Antibody Fv variants against prefoldin subunit beta

The target is prefoldin subunit beta from Candidatus Thermoplasmatota: MNIDDLPPQVQNQLQQFQQFQQQLQIVAQQRQQIERQLQDTDNALKELEKTEKDTPVFKNVGSILIKKDGSAVKKELEDKKERLEVRQKTMEKQENSLKEKVQELQSSLQQALSGGGAGAGAGGPQAG

The starting antibody Fv is: VH: EVTLKESGPALVKPTQTLTLTCTFSGFPIILYFWEMGWIRQPPGKALEWLANIDAGDRKFYNPSLKNRLTISKDTSKNQVVLTMTNMDPVDTATYYCARFVPNGEDVWGQGTMVTVSS VL: DIQMTQSPSSLSASVGDRVTITCLASEDVIGLVAWYQQKPGKAPKLLIFAASNLASGVPSRFSGSGSGTDYTLTISSLQPEDFATYYCQQRLYPPYTFGGGTKVEIK

Predicted starting complex, target first:
């Protein structure tokens, strides 16, 4: 069955389904990357808690070692953790909304294609 | 197709509050996966991010503007509104609204020039 | 806050030249970098998202690369219509800061 043979409404739904699947893959990958950054940040905070007061520390986040004041680094990491947690929650909500939309479109397309061989317009997908 | 249009005053006096409205069409107001935001650009200068609002009504602001900003959305009118208090001549800029989408289908408005002077 | 240091601030090149613009983030932004093109009097246009993905309708001569803190926009064969200012932006977490811009002038 060729895509060009489908009713226009079904063609639009198929395009939307493919676009939302791509968005879901991108959002899921970004969320996982943010979760890894959160874990690294949390591990760095735990290591800072093991150091004595006034001990100079080296920032080992990312690509280089920089000598820094330990209390300043702790503040930076705590702020980064808070910002990443907010970003993670936003990405989780976006990912879940995309999953629901993909499931809705998949169901509508399955109904349209099950009847589509004989009645392309009848029971066609809802919403564009 | 999604379109965005900024509206608001072209001229604002110092100390006044600026209210800008972004009206959008071609897009369902329920944003499962999109953010809306405001960006400004002073004449001849770089882009500066101001604020975002997500689908869940979570709001994010540029901290350098010291709580001068408020962003909100009105789902019944397909609008996102930015309010900026205590305007100053240094705030003279073109103000853009934009929709940010993870798959690179972002949309920007044309921008609206706001001049702050006596 | 994440600082985005963009270089060069301006450049001149001939049609057909390969142009490279760089953006350095003050911390690891895990590939969440966007690149924009802006022509005079126009809104910015997205070229690249998530470091290396080409936005819809953008010519294939544009490409993005990078990871961690170092990101690059490349124009493989500069065209006359590529006269513009280019900006990077980090999209990891707020504030979603922009680079200072790179003005590309065609000789």
């Amino acid at each position: 069955m060729n895509i060009d043979d489908l009713p226009p409404q079904v063609q639009n739904q198929l395009q939307q389904f493919q676009q939302f699947q791509q968005q879901l893959q991108i959002v899921a990958q970004q969320r996982q990357q943010i979760e890894r950054q959160l874990q690294d940040t949390d591990n760095a905070l735990k290591e800072l808690e093991k150091t004595e007061k006034d001990t100079p520390v080296f920032k080992n986040v990312g690509s280089i070692l920089i000598k820094k004041d330990g209390s300043a680094v702790k503040k930076e990491l705590e702020d980064k953790k808070e910002r990443l947690e907010v970003r993670q929650k936003t990405m989780e909500k976006q990912e879940n909304s995309l999953k629901e939309k993909v499931q809705e479109l998949q169901s509508s397309l399955q109904q349209a294609l099950s009847g589509g061989g004989a009645g392309a317009g009848a029971g066609g997908p809802q919403a564009g | 197709e999604v379109t965005l249009k900024e509206s608001g005053p072209a001229l604002v006096k110092p100390t006044q509050t600026l209210t800008l409205t972004c009206t959008f069409s071609g897009f369902p107001i329920i944003l499962y996966f999109w953010e809306m935001g405001w960006i400004r650009q002073p004449p001849g200068k770089a882009l500066e991010w101001l604020a975002n609002i997500d689908a869940g009504d979570r709001k994010f602001y540029n901290p350098s503007l010291k709580n001068r900003l408020t962003i909100s959305k009105d789902t019944s009118k397909n609008q996102v509104v930015l309010t900026m208090t205590n305007m100053d001549p240094v705030d003279t800029a073109t103000y853009y609204c934009a929709r940010f989408v993870p798959n690179g289908e972002d949309v920007w408005g044309q921008g609206t020039m706001v001049t702050v002077s006596s | 806050d994440i600082q985005m240091t963009q270089s060069p601030s301006s450049l001149s090149a001939s049609v057909g030249d390969r142009v490279t613009i760089t953006c350095l983030a003050s911390e690891d932004v895990i590939g969440l970098v966007a690149w924009y093109q802006q022509k005079p009097g126009k809104a910015p246009k997205l070229l690249i998202f998530a470091a290396s993905n080409l936005a819809s309708g953008v010519p294939s001569r544009f490409s993005g690369s990078g990871s961690g803190t170092d990101y690059t926009l490349t124009i493989s064969s500069l065209q006359p219509e590529d006269f513009a200012t280019y900006y990077c932006q980090q999209r990891l977490y707020p504030p979603y800061t922009f680079g200072g811009g790179t003005k590309v002038e065609i000789k």

The site is mostly helical, spanning roughly Q16 to Q37 and K80 to L98 of the target. Binder residues are marked HC (heavy chain) or LC (light chain) and numbered sequentially along each chain; unmarked residues are the target's. At the start, heavy-chain loops meet Q23, V27, V86 and L98, light-chain loops cover I34, L84 and R87, and acidic binder residues pair with K80, R83 and R87. All structures and outcomes here come from computer prediction, with nothing measured in a lab.

The first candidate, HC G56N + LC D28T, is a far better predicted binder than the start and becomes the working design. HC G56 has no stable contact, whereas the asparagine rests against K93. LC T28 only grazes the target, like the aspartate before it, so the asparagine is the likelier contributor. The gain comes despite HC E35 losing its salt bridge to R87.

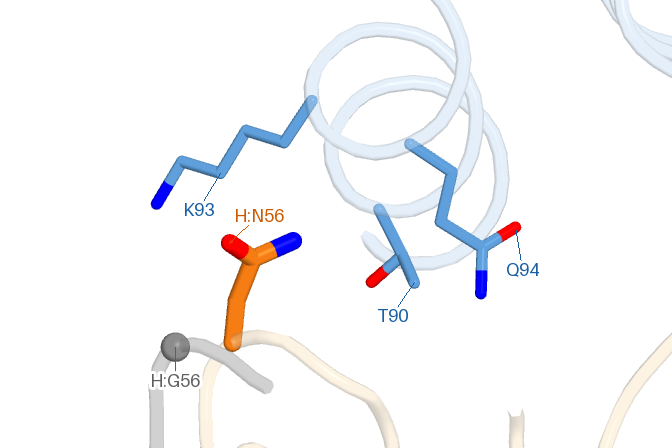
HC G56N beside T90, K93 and Q94, with the old side chain gray, the new one orange and target residues blue. In every panel, a dashed line is a polar contact in that particular model; a bond that most other predictions lack is treated as absent in the text.

LC L32Y + LC L92V underperforms badly in silico and is dropped. In the working design, LC L32 lies against Q30 and I34, and LC L92 against L84. The candidate cannot be placed reliably, so a poor fit of the bulkier tyrosine or shorter valine is only a guess.

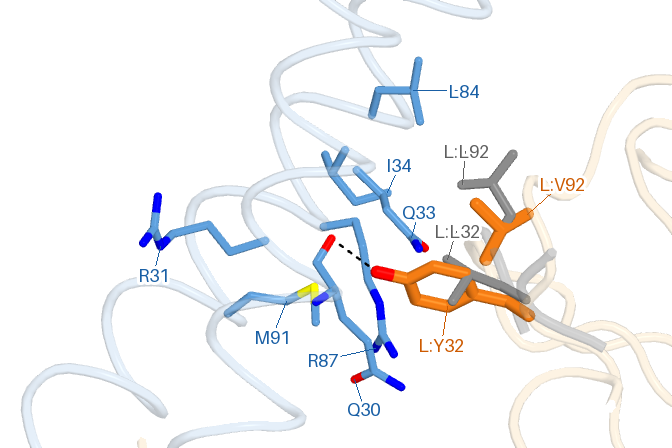
LC L32Y + LC L92V near Q30, I34, L84 and R87.

With HC N103D + LC L92F, predicted affinity is much lower, and the working design stands. The aspartate adds a hydrogen bond to Q23, and the phenylalanine reaches beyond L84 to I34, Q37 and K80. However, LC I30 loses I34, so the ring may gain its contacts by crowding out a neighbor.

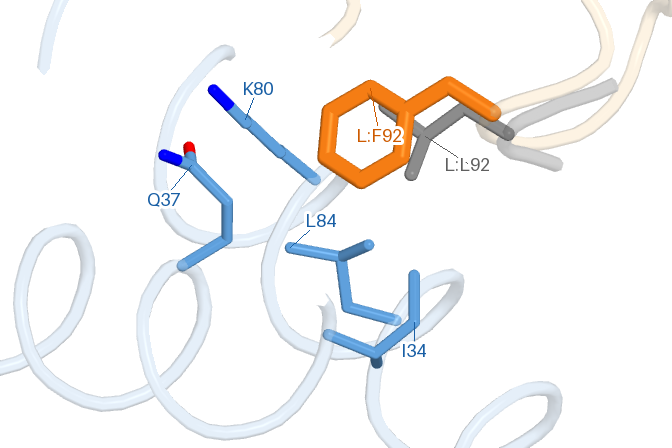
LC L92F among I34, Q37, K80 and L84.

HC W34V + LC L32V + LC F49Y is a poorer predicted binder and is set aside. Shrinking HC W34 gives up Q23 and L98, and shortening LC L32 gives up I34. The tyrosine picks up I26, but apparently cannot make up for the lost packing.

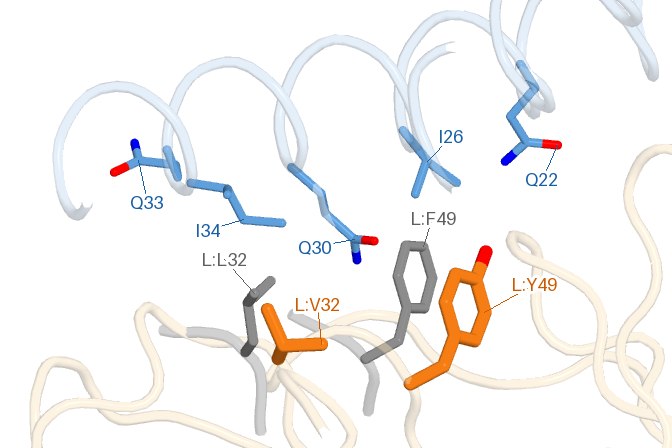
LC L32V + LC F49Y near I26, Q30 and I34.

HC W34Q + HC D54N + LC P95Y is predicted to bind far more weakly and is discarded. It removes the tryptophan that covers Q23 and L98, along with two residues that only brush the target. With no trustworthy model of the complex, the cause stays open.

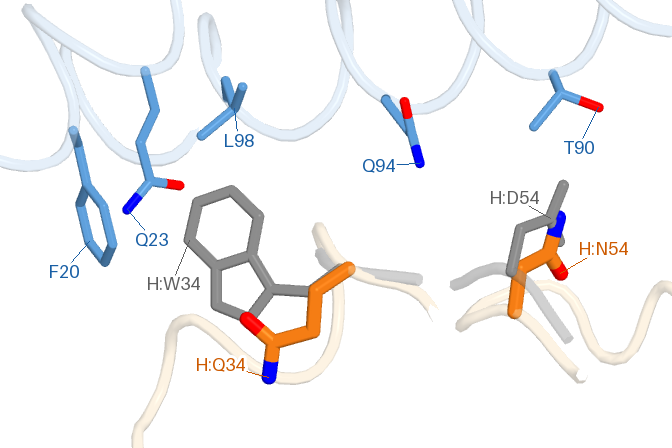
HC W34Q + HC D54N near Q23, T90, Q94 and L98.

HC N103F + LC T28D + LC I30L underperforms in silico and is not kept. The phenylalanine extends from Q23 to I26 and V27, LC L30 keeps the isoleucine's partners, and LC D28 has no lasting contact. The binder also shifts on the target, so the extra hydrophobic contact may cost some overall fit.

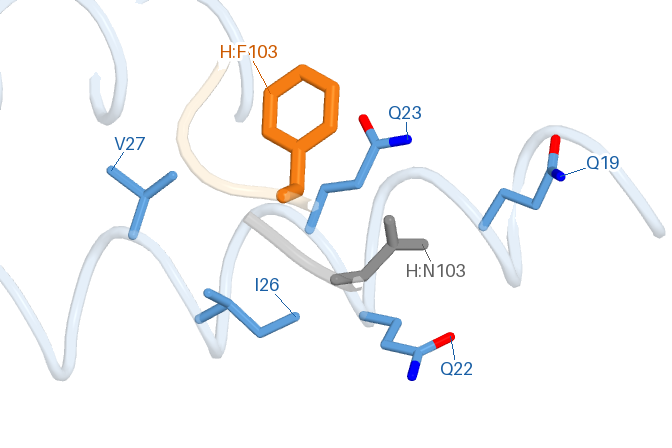
HC N103F beside Q23, I26 and V27.

Predicted affinity is lower for HC W34H + HC P102Y + HC N103Q, leaving the working design unchanged. The histidine loses the tryptophan's hold on Q23 and L98, while the glutamine stays on Q23. The tyrosine trades the proline's nonpolar partners, I26 and V27, for R87 and Q94, and the binder moves. Either loss of packing could be responsible.

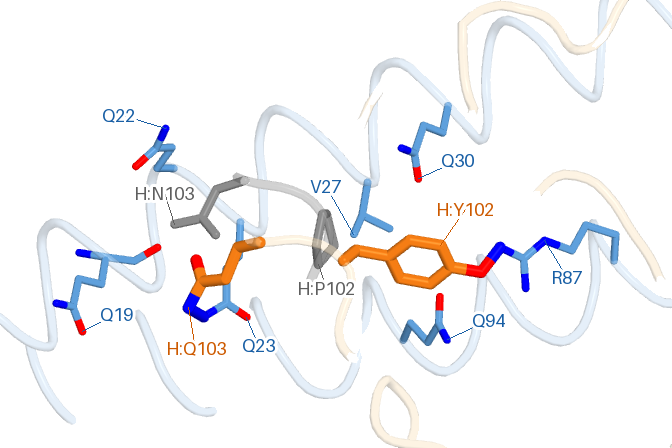
HC P102Y + HC N103Q near Q23, V27, R87 and Q94.

HC N56W + LC Y93D + LC P94W is a much poorer predicted binder and is rejected. HC W56 meets Q94 and S97 instead of K93, and LC W94 keeps the backbone bond to R83 while adding V86. LC Y93 spans K80, R83 and L84, but the aspartate reaches only R83. Its salt bridge there replaces that of LC D1, so packing is probably lost for little electrostatic return.

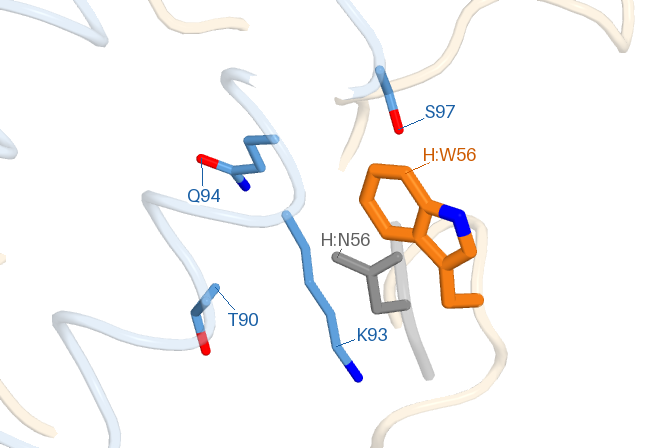
HC N56W beside K93, Q94 and S97.

HC F27Y + LC E27D + LC I30V is predicted to bind more tightly and becomes the working design. The tyrosine hydrogen-bonds to Q16, where the phenylalanine has no stable partner. The shorter acid keeps the K80 salt bridge and also meets K59, while the valine holds Q33 and Q37 but loses I34. The new contacts at the edges of the site plausibly outweigh that loss.

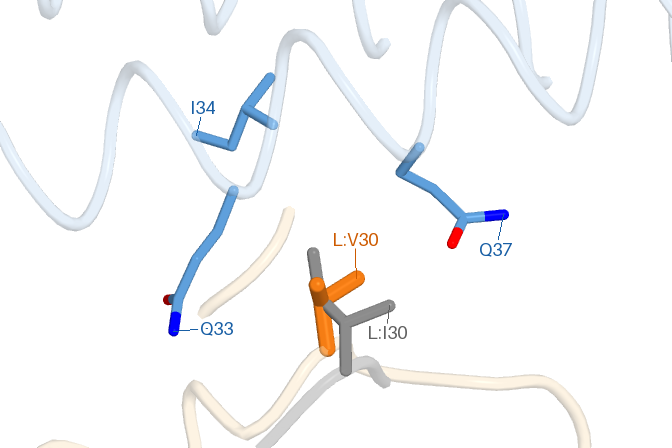
LC I30V beside Q33, I34 and Q37.

HC P102L + LC P94N underperforms this working design in silico and is dropped. The leucine keeps V27, adds M91 and Q94, and makes new backbone hydrogen bonds; the asparagine preserves the backbone bond to R83. Yet the binder shifts, and HC F33 leaves L98 and K101. Since the tyrosine at HC 102 also comes with a shift, the rigid proline may help set the loop's shape.

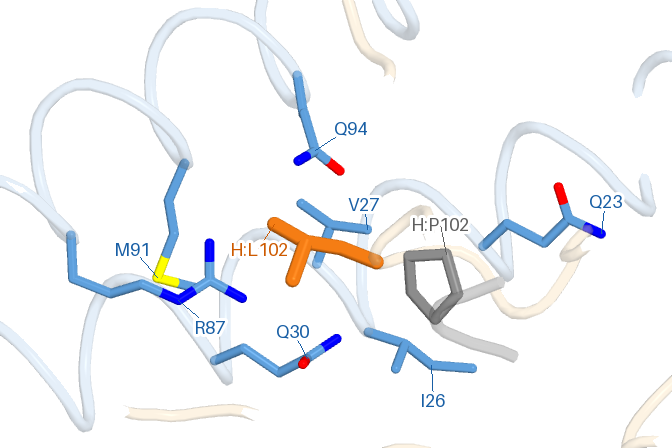
HC P102L among V27, Q30, M91 and Q94.

For LC F49I + LC Y96E, predicted affinity is far lower, and neither change is kept. The isoleucine loses the ring's contact with I26. The glutamate forms a salt bridge with R87, which the tyrosine only skims, but heavy-chain contacts with Q22, Q23 and K101 disappear. Burying a charge means stripping away water, a cost this bridge may not repay.

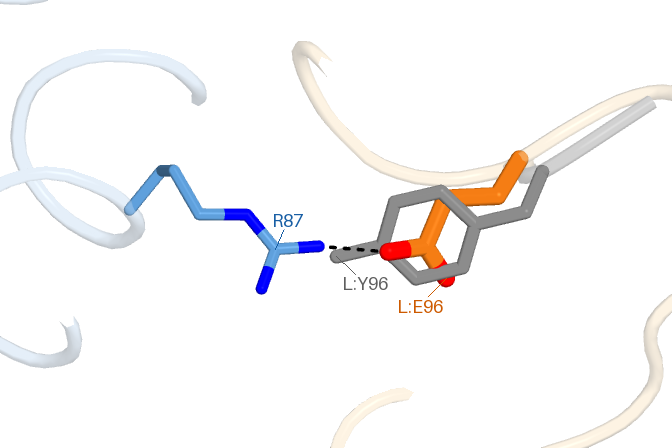
LC Y96E beside R87.

HC W34M + LC D27E + LC V30L is predicted to bind more weakly and is set aside. The methionine loses even the light touch on Q23 that the tryptophan now has. The glutamate keeps K80 but leaves K59, and the leucine exchanges Q37 for I34. These modest differences do not single out a cause.

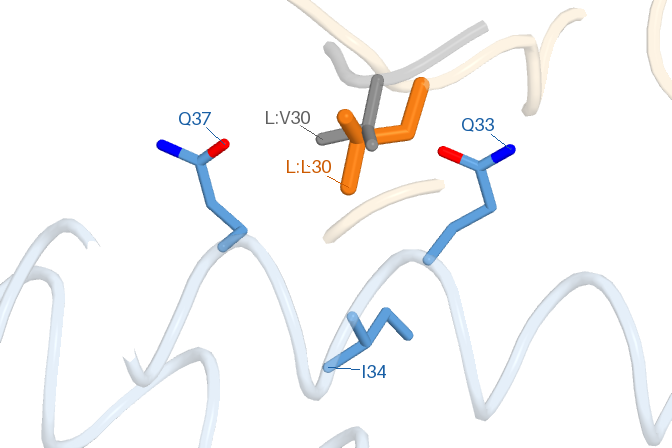
LC V30L beside Q33, I34 and Q37.

HC R58N + LC T28D + LC V30I outperforms the working design in silico and takes its place. HC R58 holds V86 but sits near the likewise positive K93; the neutral asparagine rests on T90, probably easing repulsion. Both light-chain changes restore starting residues: the isoleucine regains I34 and adds a backbone hydrogen bond to Q33, while the aspartate only grazes Q37. Elsewhere, HC N56 bonds to S97 and HC W34 returns to L98, so the credit may be shared.

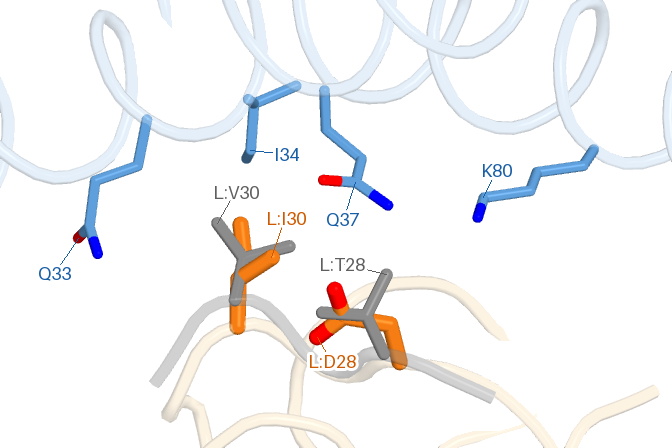
LC V30I + LC T28D near Q33, I34, Q37 and K80.

HC Y27F + HC D54P + LC I30F is a far poorer predicted binder and is discarded. In the working design, HC Y27 touches N12, HC D54 hydrogen-bonds to Q94, and LC I30 fits against Q33, I34 and Q37. Proline lacks the acid's polar group and phenylalanine may be too bulky, but there is no reliable structure to test either idea against.

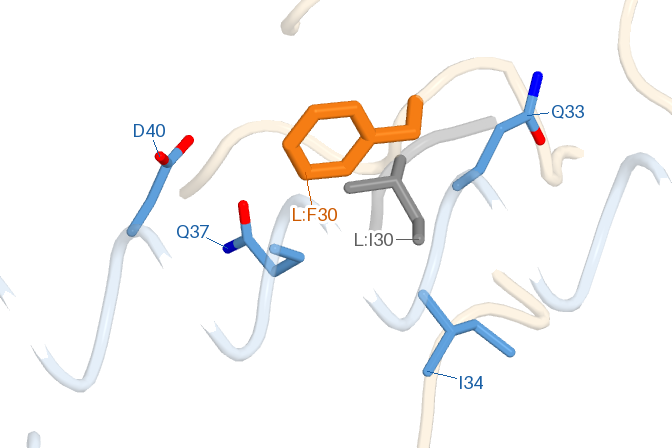
LC I30F near Q33, I34, Q37 and D40.

HC F33R + LC Y93L underperforms by a wide margin in silico and is not adopted. HC F33 has no stable contact at this stage, and the arginine only brushes Q94 and S97. The leucine keeps R83 and L84 but loses R87, and the bond from HC N56 to S97 also goes. Losing the broad tyrosine ring could hurt, as could adding positive charge near a basic helix.

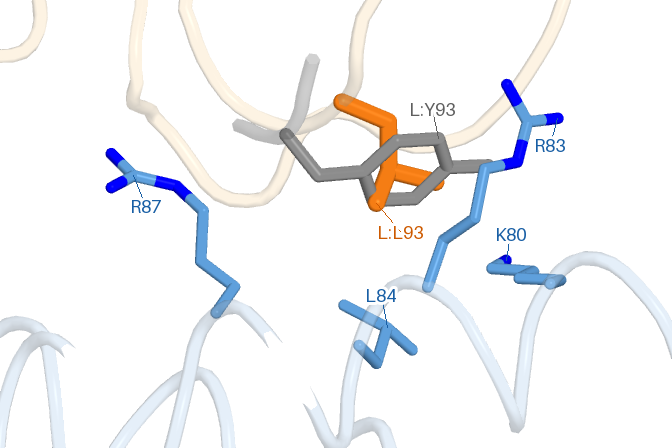
LC Y93L beside R83, L84 and R87.

HC P28S + HC D54H is predicted to bind much more weakly, so the working design stays. The serine loses the proline's contact with Q16. The histidine still bonds to Q94 and also leans on T90, but HC N56 loses S97 and HC N58 swaps its packing on T90 for a hydrogen bond. The larger side chain may unsettle this polar cluster.

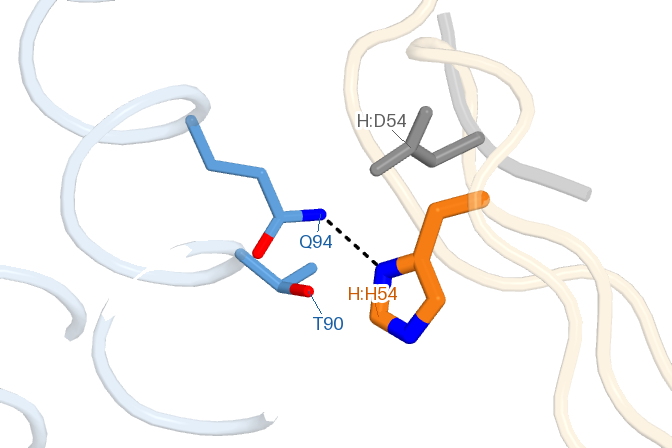
HC D54H beside T90 and Q94.

The best design overall carries HC F27Y + HC G56N + HC R58N + LC E27D. It is a far better predicted binder than the start, with a confidently modelled interface: VH: EVTLKESGPALVKPTQTLTLTCTFSGYPIILYFWEMGWIRQPPGKALEWLANIDANDNKFYNPSLKNRLTISKDTSKNQVVLTMTNMDPVDTATYYCARFVPNGEDVWGQGTMVTVSS VL: DIQMTQSPSSLSASVGDRVTITCLASDDVIGLVAWYQQKPGKAPKLLIFAASNLASGVPSRFSGSGSGTDYTLTISSLQPEDFATYYCQQRLYPPYTFGGGTKVEIK

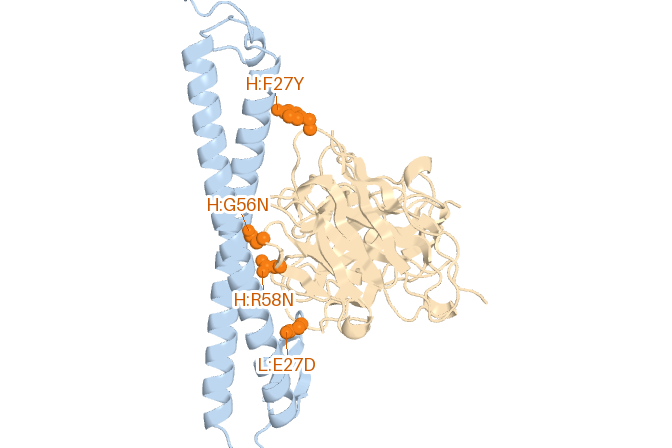
The whole final complex, with the target pale blue, the binder pale orange and side chains that differ from the start as orange spheres.

Against this target, the predictions favor close-fitting nonpolar and aromatic side chains along the helices: HC W34 on Q23, V27 and L98, HC P102 on I26 and V27, LC L32 and LC L92 around I34 and L84, and LC Y93 across R83, L84 and R87. At LC 30 they favor a beta-branched residue, isoleucine or valine, over leucine or phenylalanine.

Around this core, they favor small polar residues at HC 54 (aspartate), HC 56 and HC 58 (both asparagine), facing T90 to S97, with HC Y27 and HC P28 reaching N12 and Q16. The acids LC D1 and LC D27 pair with R83 and K80, while backbone hydrogen bonds from LC 91, LC 92 and LC 94 hold R87 and R83.

The predictions disfavor shrinking HC W34 or LC Y93, replacing HC D54 or HC P102, placing positive charge near K93, and adding a ring or salt bridge at the expense of existing contacts. Because every candidate combines changes, each of these preferences is an inference.